# Reshaping a Minibinder Against a LysM Protein

Our target was a LysM domain-containing protein from the fungus Drepanopeziza brunnea f. sp. 'multigermtubi'. Its site combined a patch of strands with neighbouring loops and a little helix.

The target sequence, possibly a single domain: MRFENKLFLLTSLFGVATAYRRSCRLKATEGDTDLGFYTVEKTDTWALIAADFCTSVANLQDLNPSPPTATNLILTVPCKTRVRDCARISGTNYGYYTVVDGDDLTNIASDFCTQRGGIISSNSGIYSEYDLYPGLIIQVPCRWN

The starting 63-residue minibinder: MIKKTYMLMVDGQRWAAVIEEQGNVYYINMDGEGPPEALSESEQAAKDPELAKKLRAELDKKQ

Modelled complex:
Amino acid sequence: MRFENKLFLLTSLFGVATAYRRSCRLKATEGDTDLGFYTVEKTDTWALIAADFCTSVANLQDLNPSPPTATNLILTVPCKTRVRDCARISGTNYGYYTVVDGDDLTNIASDFCTQRGGIISSNSGIYSEYDLYPGLIIQVPCRWN
Amino acid sequence: MIKKTYMLMVDGQRWAAVIEEQGNVYYINMDGEGPPEALSESEQAAKDPELAKKLRAELDKKQ
């Protein structure tokens, strides 16, 4: 009998497959530059794109001296894998992230444009990976939603 | 700073209620579509007052 994937797919208790983080394509020939390409979406702003890629609007515009046009929607961005997203607290630059299996503080912090210490200082009772468990909700920087 | 969280079930969807140390409450639709949001109680009531009532009722059962 087929294992009942509907229980795991329908209940998706800790993983939202459609997390709202912008994807980019790493430039294959650039060595250690961490630059890549992002295709602008209709609802984007400079501020949202820059925040999502852990950079400033000034740096993003320096990387893109010719702004996107109707026929060229490609931006050069700092391109690192970021798969985690957050529920933004309206009117702030913070939000909530729900821990999933396999998380550690370094990777969470990297995805949210901060350091381990930033996560620890913002969340009482979190000192190491041993304090993380799937379903735990933590406060993180969250500026792109 | 988060004081406590609760998982709620409302209208067939999972919701998290996040309670801050100062007493503020935020609701997050864990099964929602689009960019995730944490709405305060007043923001949730402004957006959908009937849903806000259901969320509060479920939260009160857990507390």

Initially, binder residues Ile2, Val18, Tyr26 and Ile28 surrounded target Tyr96, the first two also reaching Ile137. Nearby, a binder loop ran along target Ala87 and Arg88. All structures and outcomes here were computed, with predictions standing in for measured affinities. Each candidate faced the incumbent, the best design so far.

## 1. E37R

For binding the target, E37R was predicted to be beneficial. The binder's loop glutamate had only grazed target Ala87 and Arg88, whereas arginine rested against Asn145. Its reach or positive charge may have helped, and this candidate became the incumbent.

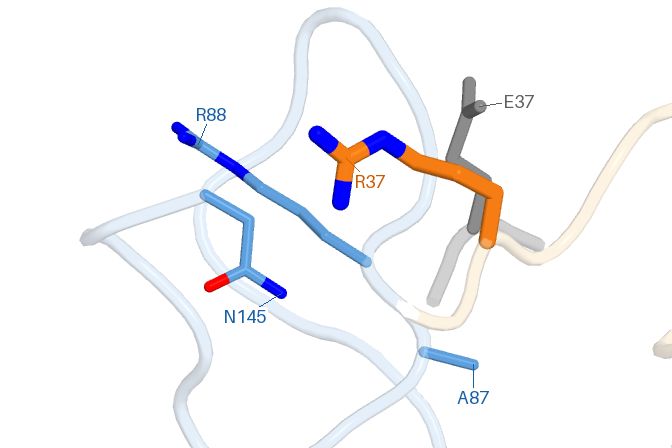
E37R, with the old side chain gray, the new one orange, and target Ala87, Arg88 and Asn145 blue. Only one of the repeated predictions is pictured each time, with dashes for its possible hydrogen bonds; the text goes by what most predictions agree on, which may be fewer bonds.

## 2. I28F

After I28F, modelled affinity roughly matched the incumbent's. On the binder's third strand, phenylalanine kept isoleucine's contacts with target Ala87 and Tyr96 and added Ile137. The extra contact brought no clear advantage, so isoleucine stayed.

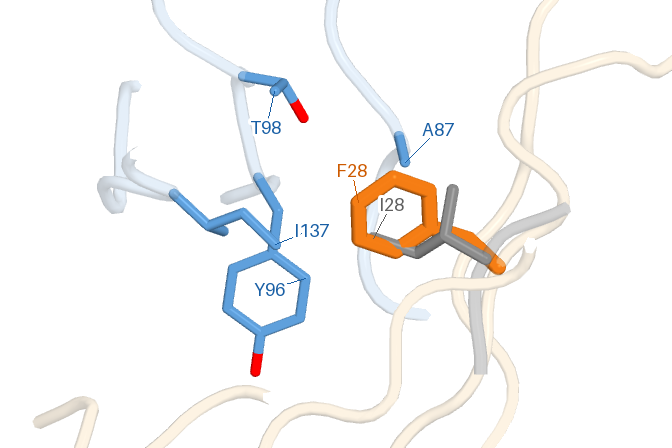
I28F beside target Ala87, Tyr96, Thr98 and Ile137.

## 3. A38I

A38I rendered the binder far less potent in the prediction and was discarded. The loop alanine had nestled against target Ala87, Ile89 and Tyr96 while hydrogen-bonding to Arg88, backbone to backbone. With isoleucine, no reliable arrangement emerged, suggesting too little room for a branched side chain.

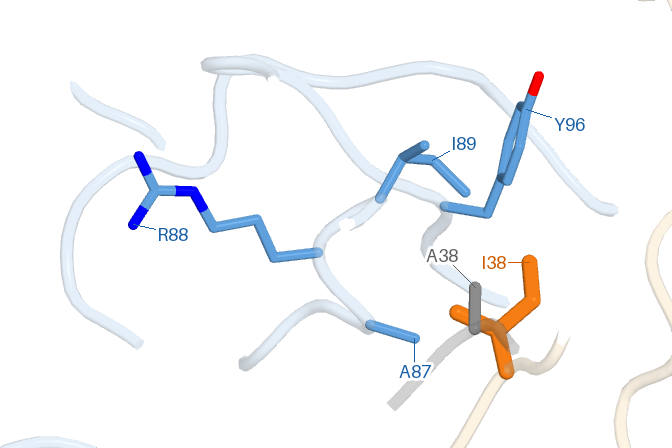
A38I beside target Ala87, Arg88, Ile89 and Tyr96.

## 4. V18A

V18A was severely detrimental to computed binding, so valine remained. From the binder's second strand, it had touched target Tyr96 and Ile137, while the alanine candidate could not be placed convincingly. Removing two methyl groups probably hollowed out this hydrophobic patch.

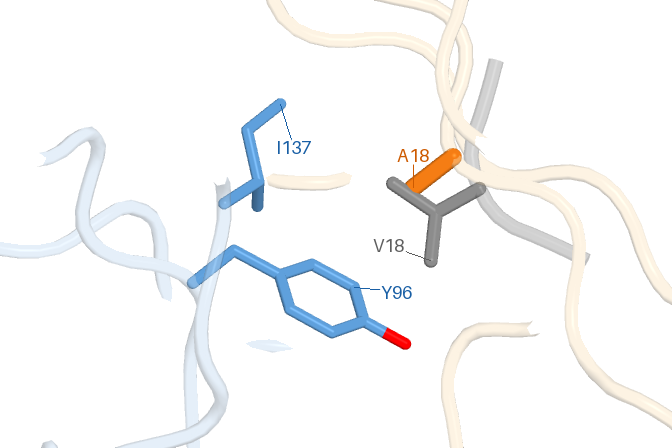
V18A beside target Tyr96 and Ile137.

## 5. P36Y

After P36Y, the binder lost predicted affinity, so proline was retained. Tyrosine kept the loop's contacts with target Cys86 and Ala87, adding Asp85 and backbone hydrogen bonds to Arg88 and Asn145. However, both this position and binder Pro35 lost target Tyr20, which may have outweighed those additions.

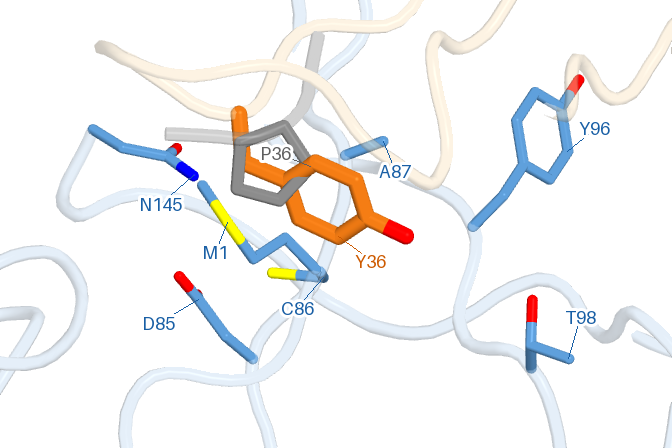
P36Y with target residues including Asp85, Cys86, Ala87 and Asn145.

## 6. E33K and A38G

Together, E33K and A38G left expected potency about equal, and neither was kept. Binder position 33 lost its faint touch on target Tyr20. Glycine surrendered alanine's packing but preserved the backbone bond to target Arg88, suggesting that smallness mattered more than packing there.

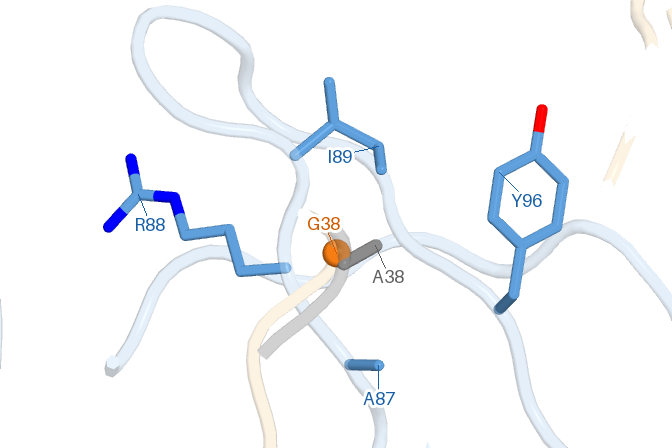
A38G beside target Ala87, Arg88, Ile89 and Tyr96.

## 7. I2L

As far as modelled binding went, I2L was neutral, and isoleucine stayed. Near the binder's amino terminus, leucine gave up target Tyr96, Ile137 and Ile138 and merely brushed Ser124. A new hydrogen bond from binder Lys3 to the target's Ile137 backbone may have compensated.

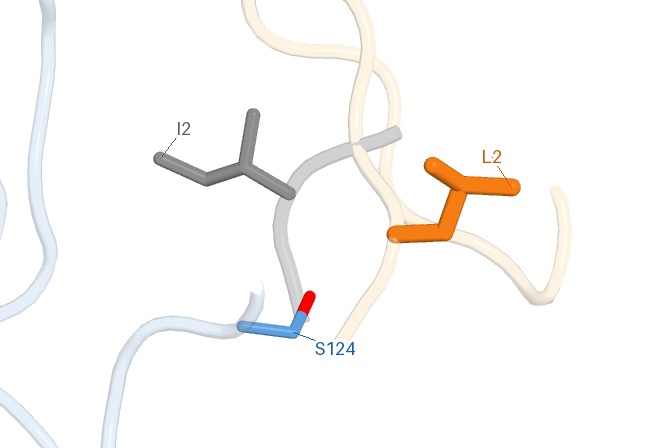
I2L near target Ser124, with the old binder laid onto the new pose.

## 8. E33D

After E33D, predicted affinity was essentially unchanged, and the incumbent stood. Either acidic residue in this binder loop only skimmed target Tyr20, so shortening the side chain probably had little to disturb.

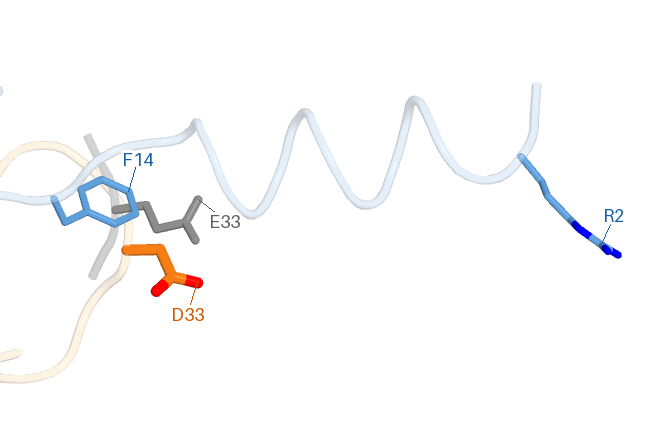
E33D with target Arg2 and Phe14.

## 9. E20M

E20M made the binder more potent in the model and was carried forward. On the second strand, glutamate's hydrogen bond to target Tyr96 gave way to methionine packing against it. A flexible, nonpolar side chain plausibly suited that aromatic ring better than a charge held close.

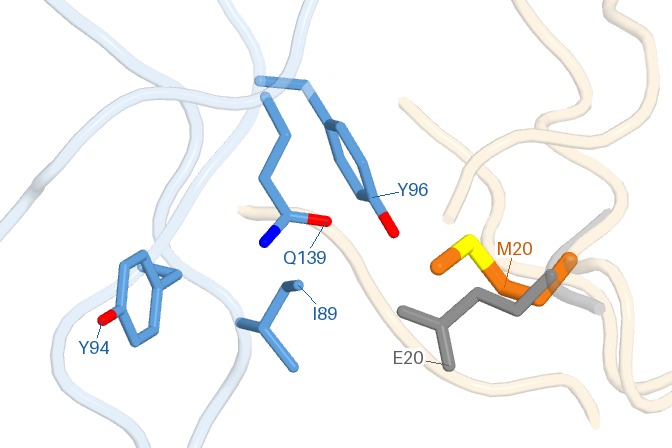
E20M beside target Ile89, Tyr94, Tyr96 and Gln139.

## 10. R37E

The reversion R37E was detrimental to predicted binding and was rejected. Glutamate lost arginine's contact with target Asn145 and again scarcely reached Ala87 and Arg88, supporting the first candidate's lesson in a new background.

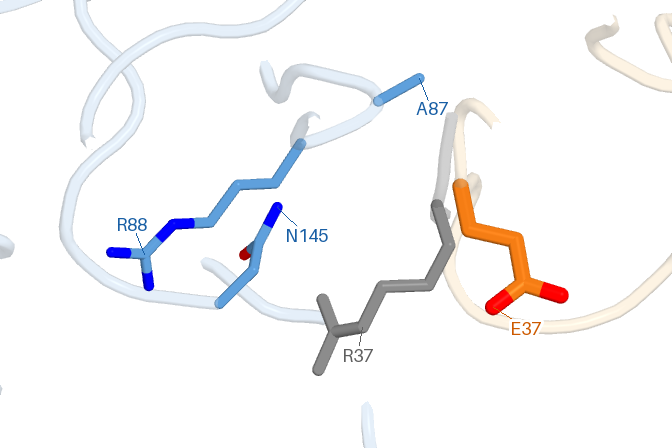
R37E beside target Ala87, Arg88 and Asn145.

## 11. R37K

After R37K, the binder gained computed affinity and became the incumbent. Where arginine had leaned on target Asn145, lysine hydrogen-bonded to its backbone. Binder Pro35 also gained Asn145, while Pro36 gained target Asp85 and a backbone bond to Arg88. Lysine apparently seated the whole loop better while preserving the positive charge.

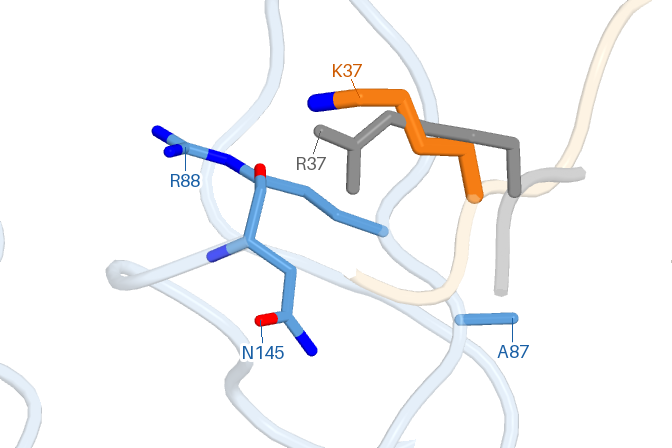
R37K beside target Ala87, Arg88 and Asn145.

## 12. I2E and E43D

I2E with E43D was predicted to render the binder far less potent, and both were dropped. The binder sat differently, with Glu2 abandoning target Tyr96, Ile137 and Ile138 and just grazing Thr69. In the binder's helix, Asp43 lost glutamate's hydrogen bond to target Ser90. Either charging a hydrophobic contact or shortening a polar one could have been responsible.

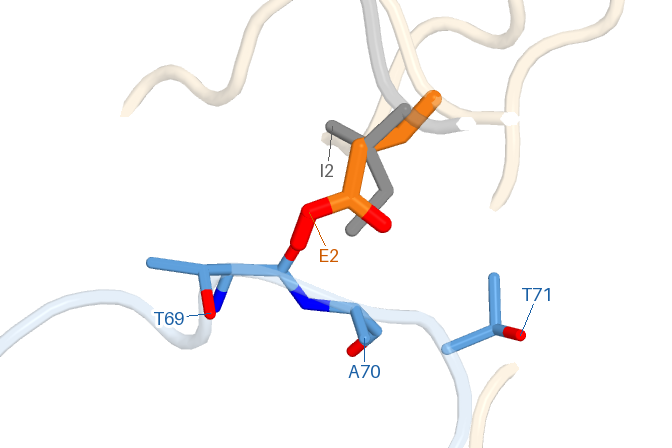
I2E near target Thr69, Ala70 and Thr71, with the old binder laid onto the new pose.

## 13. I2M

For modelled binding, I2M was highly detrimental and was not kept. Isoleucine had fitted against target Tyr96, Ile137 and Ile138, but methionine yielded no dependable complex. Hydrophobicity alone seemed insufficient, although the contacts left unclear why methionine fared so much worse than leucine had earlier.

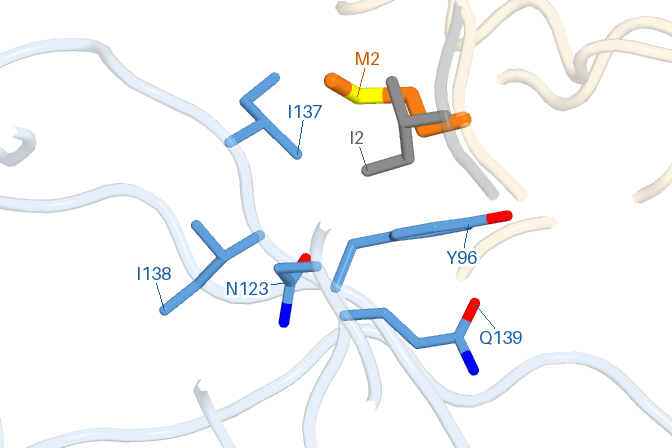
I2M laid onto the earlier design's pose, beside target Tyr96, Asn123, Ile137, Ile138 and Gln139.

## 14. M30Q

After M30Q, expected affinity fell, so methionine stayed. This binder loop position exchanged packing against target Thr98 for a hydrogen bond to it. The bond perhaps failed to repay the cost of stripping water from glutamine's amide.

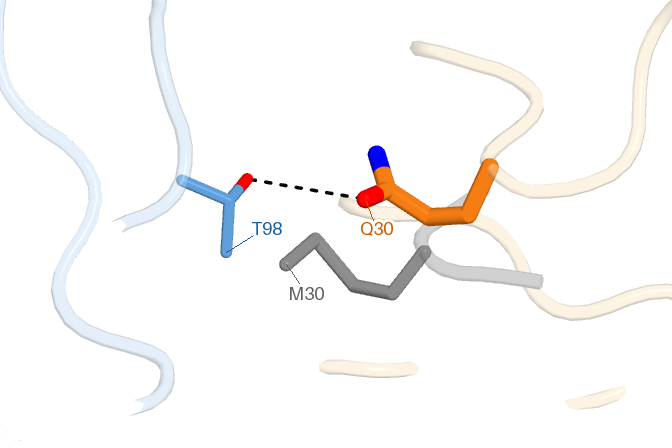
M30Q beside target Thr98.

## 15. M20D and P36H

Together, M20D and P36H raised predicted potency, and both entered the incumbent. Asp20 largely withdrew from target Tyr96. His36 kept proline's contact with target Ala87 and backbone bond to Arg88, but shed Asp85 and Cys86. These thinner contacts did not explain the gain, and neither mutation could be credited alone.

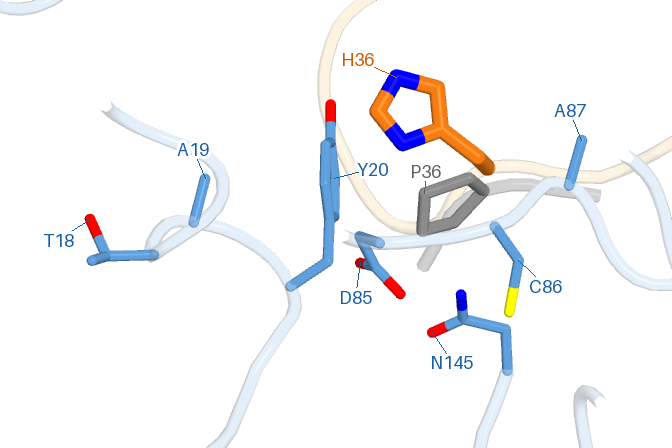
P36H with target residues including Tyr20, Asp85, Cys86, Ala87 and Asn145.

## 16. E33W and K37L

E33W with K37L was strongly detrimental to computed binding, and the incumbent remained. Tryptophan reached target Phe14 and Gly15, where glutamate had lacked any stable partner. Leucine only brushed target Ala87, Arg88 and Asn145, as lysine did in this incumbent. Losing the positive charge may have hurt, but the contacts did not settle the cause.

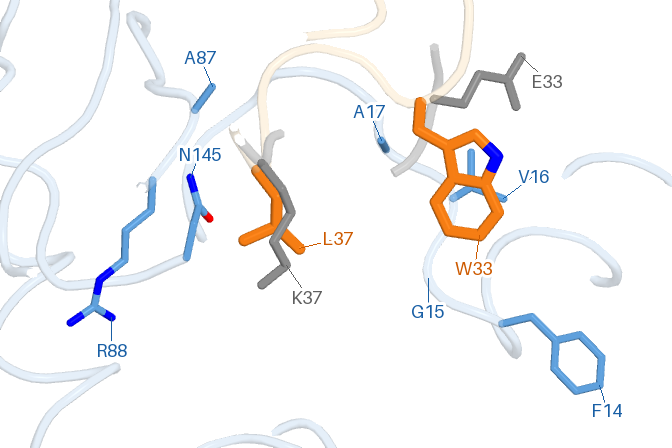
E33W and K37L with target residues including Phe14, Gly15, Ala87, Arg88 and Asn145.

## 17. G34L and H36E

After G34L and H36E, predicted affinity dropped sharply, and neither was adopted. Binder Gly34 had grazed target Tyr20, and His36 had engaged Ala87 and Arg88. Now no trustworthy placement emerged. Leucine may have restricted the loop, or glutamate may have been repelled by target Asp85.

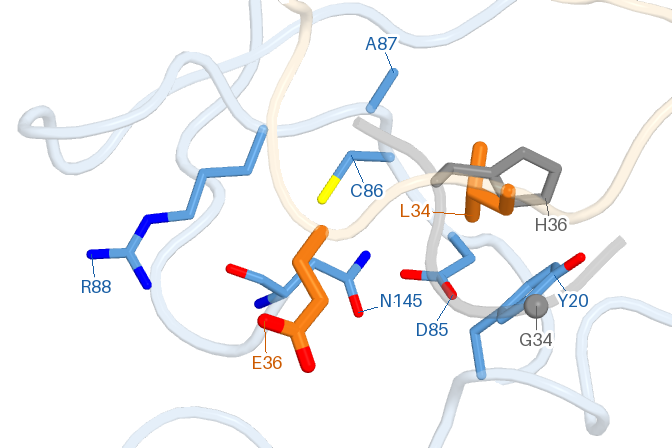
G34L and H36E laid onto the earlier design's pose, with target residues including Tyr20, Asp85, Ala87 and Arg88.

## What the target asked of a binder

The best design was candidate 15, carrying E20D, P36H and E37K relative to the start. Its predicted binding was far better than the starting design's, and its interface was confidently modelled.

Its sequence: MIKKTYMLMVDGQRWAAVIDEQGNVYYINMDGEGPHKALSESEQAAKDPELAKKLRAELDKKQ

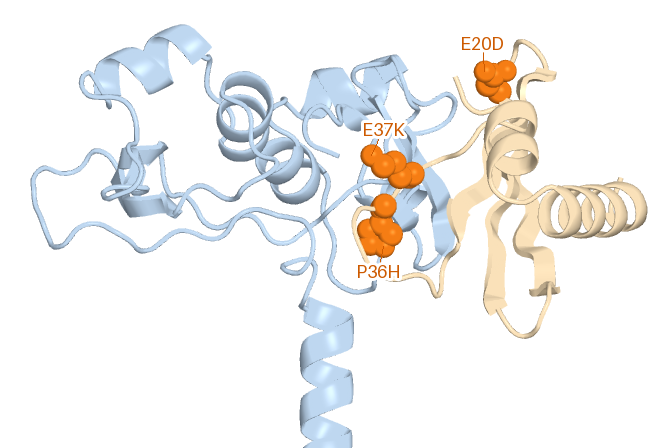
The final complex, with the target pale blue, the binder pale orange, and side chains differing from the start as orange spheres.

The predictions favored a hydrophobic cluster of binder Ile2, Val18, Tyr26 and Ile28 around target Tyr96, extending to Ile137, with nonpolar Met30 against target Thr98. Binder Met1 and Thr5 added contacts but went untested. Along target Arg88, the predictions favored backbone hydrogen bonds from binder positions 36 and 38, a small residue at 38, and a positive one at 37, preferably lysine. At binder position 20, methionine beat glutamate, while aspartate was supported only together with His36.

The changes to avoid, by these predictions, were bulk at binder position 38, shrinking Val18, methionine at 2, glutamine at 30, tyrosine at 36 and glutamate at 37. Extra contacts or hydrogen bonds alone were no guarantee of better modelled binding.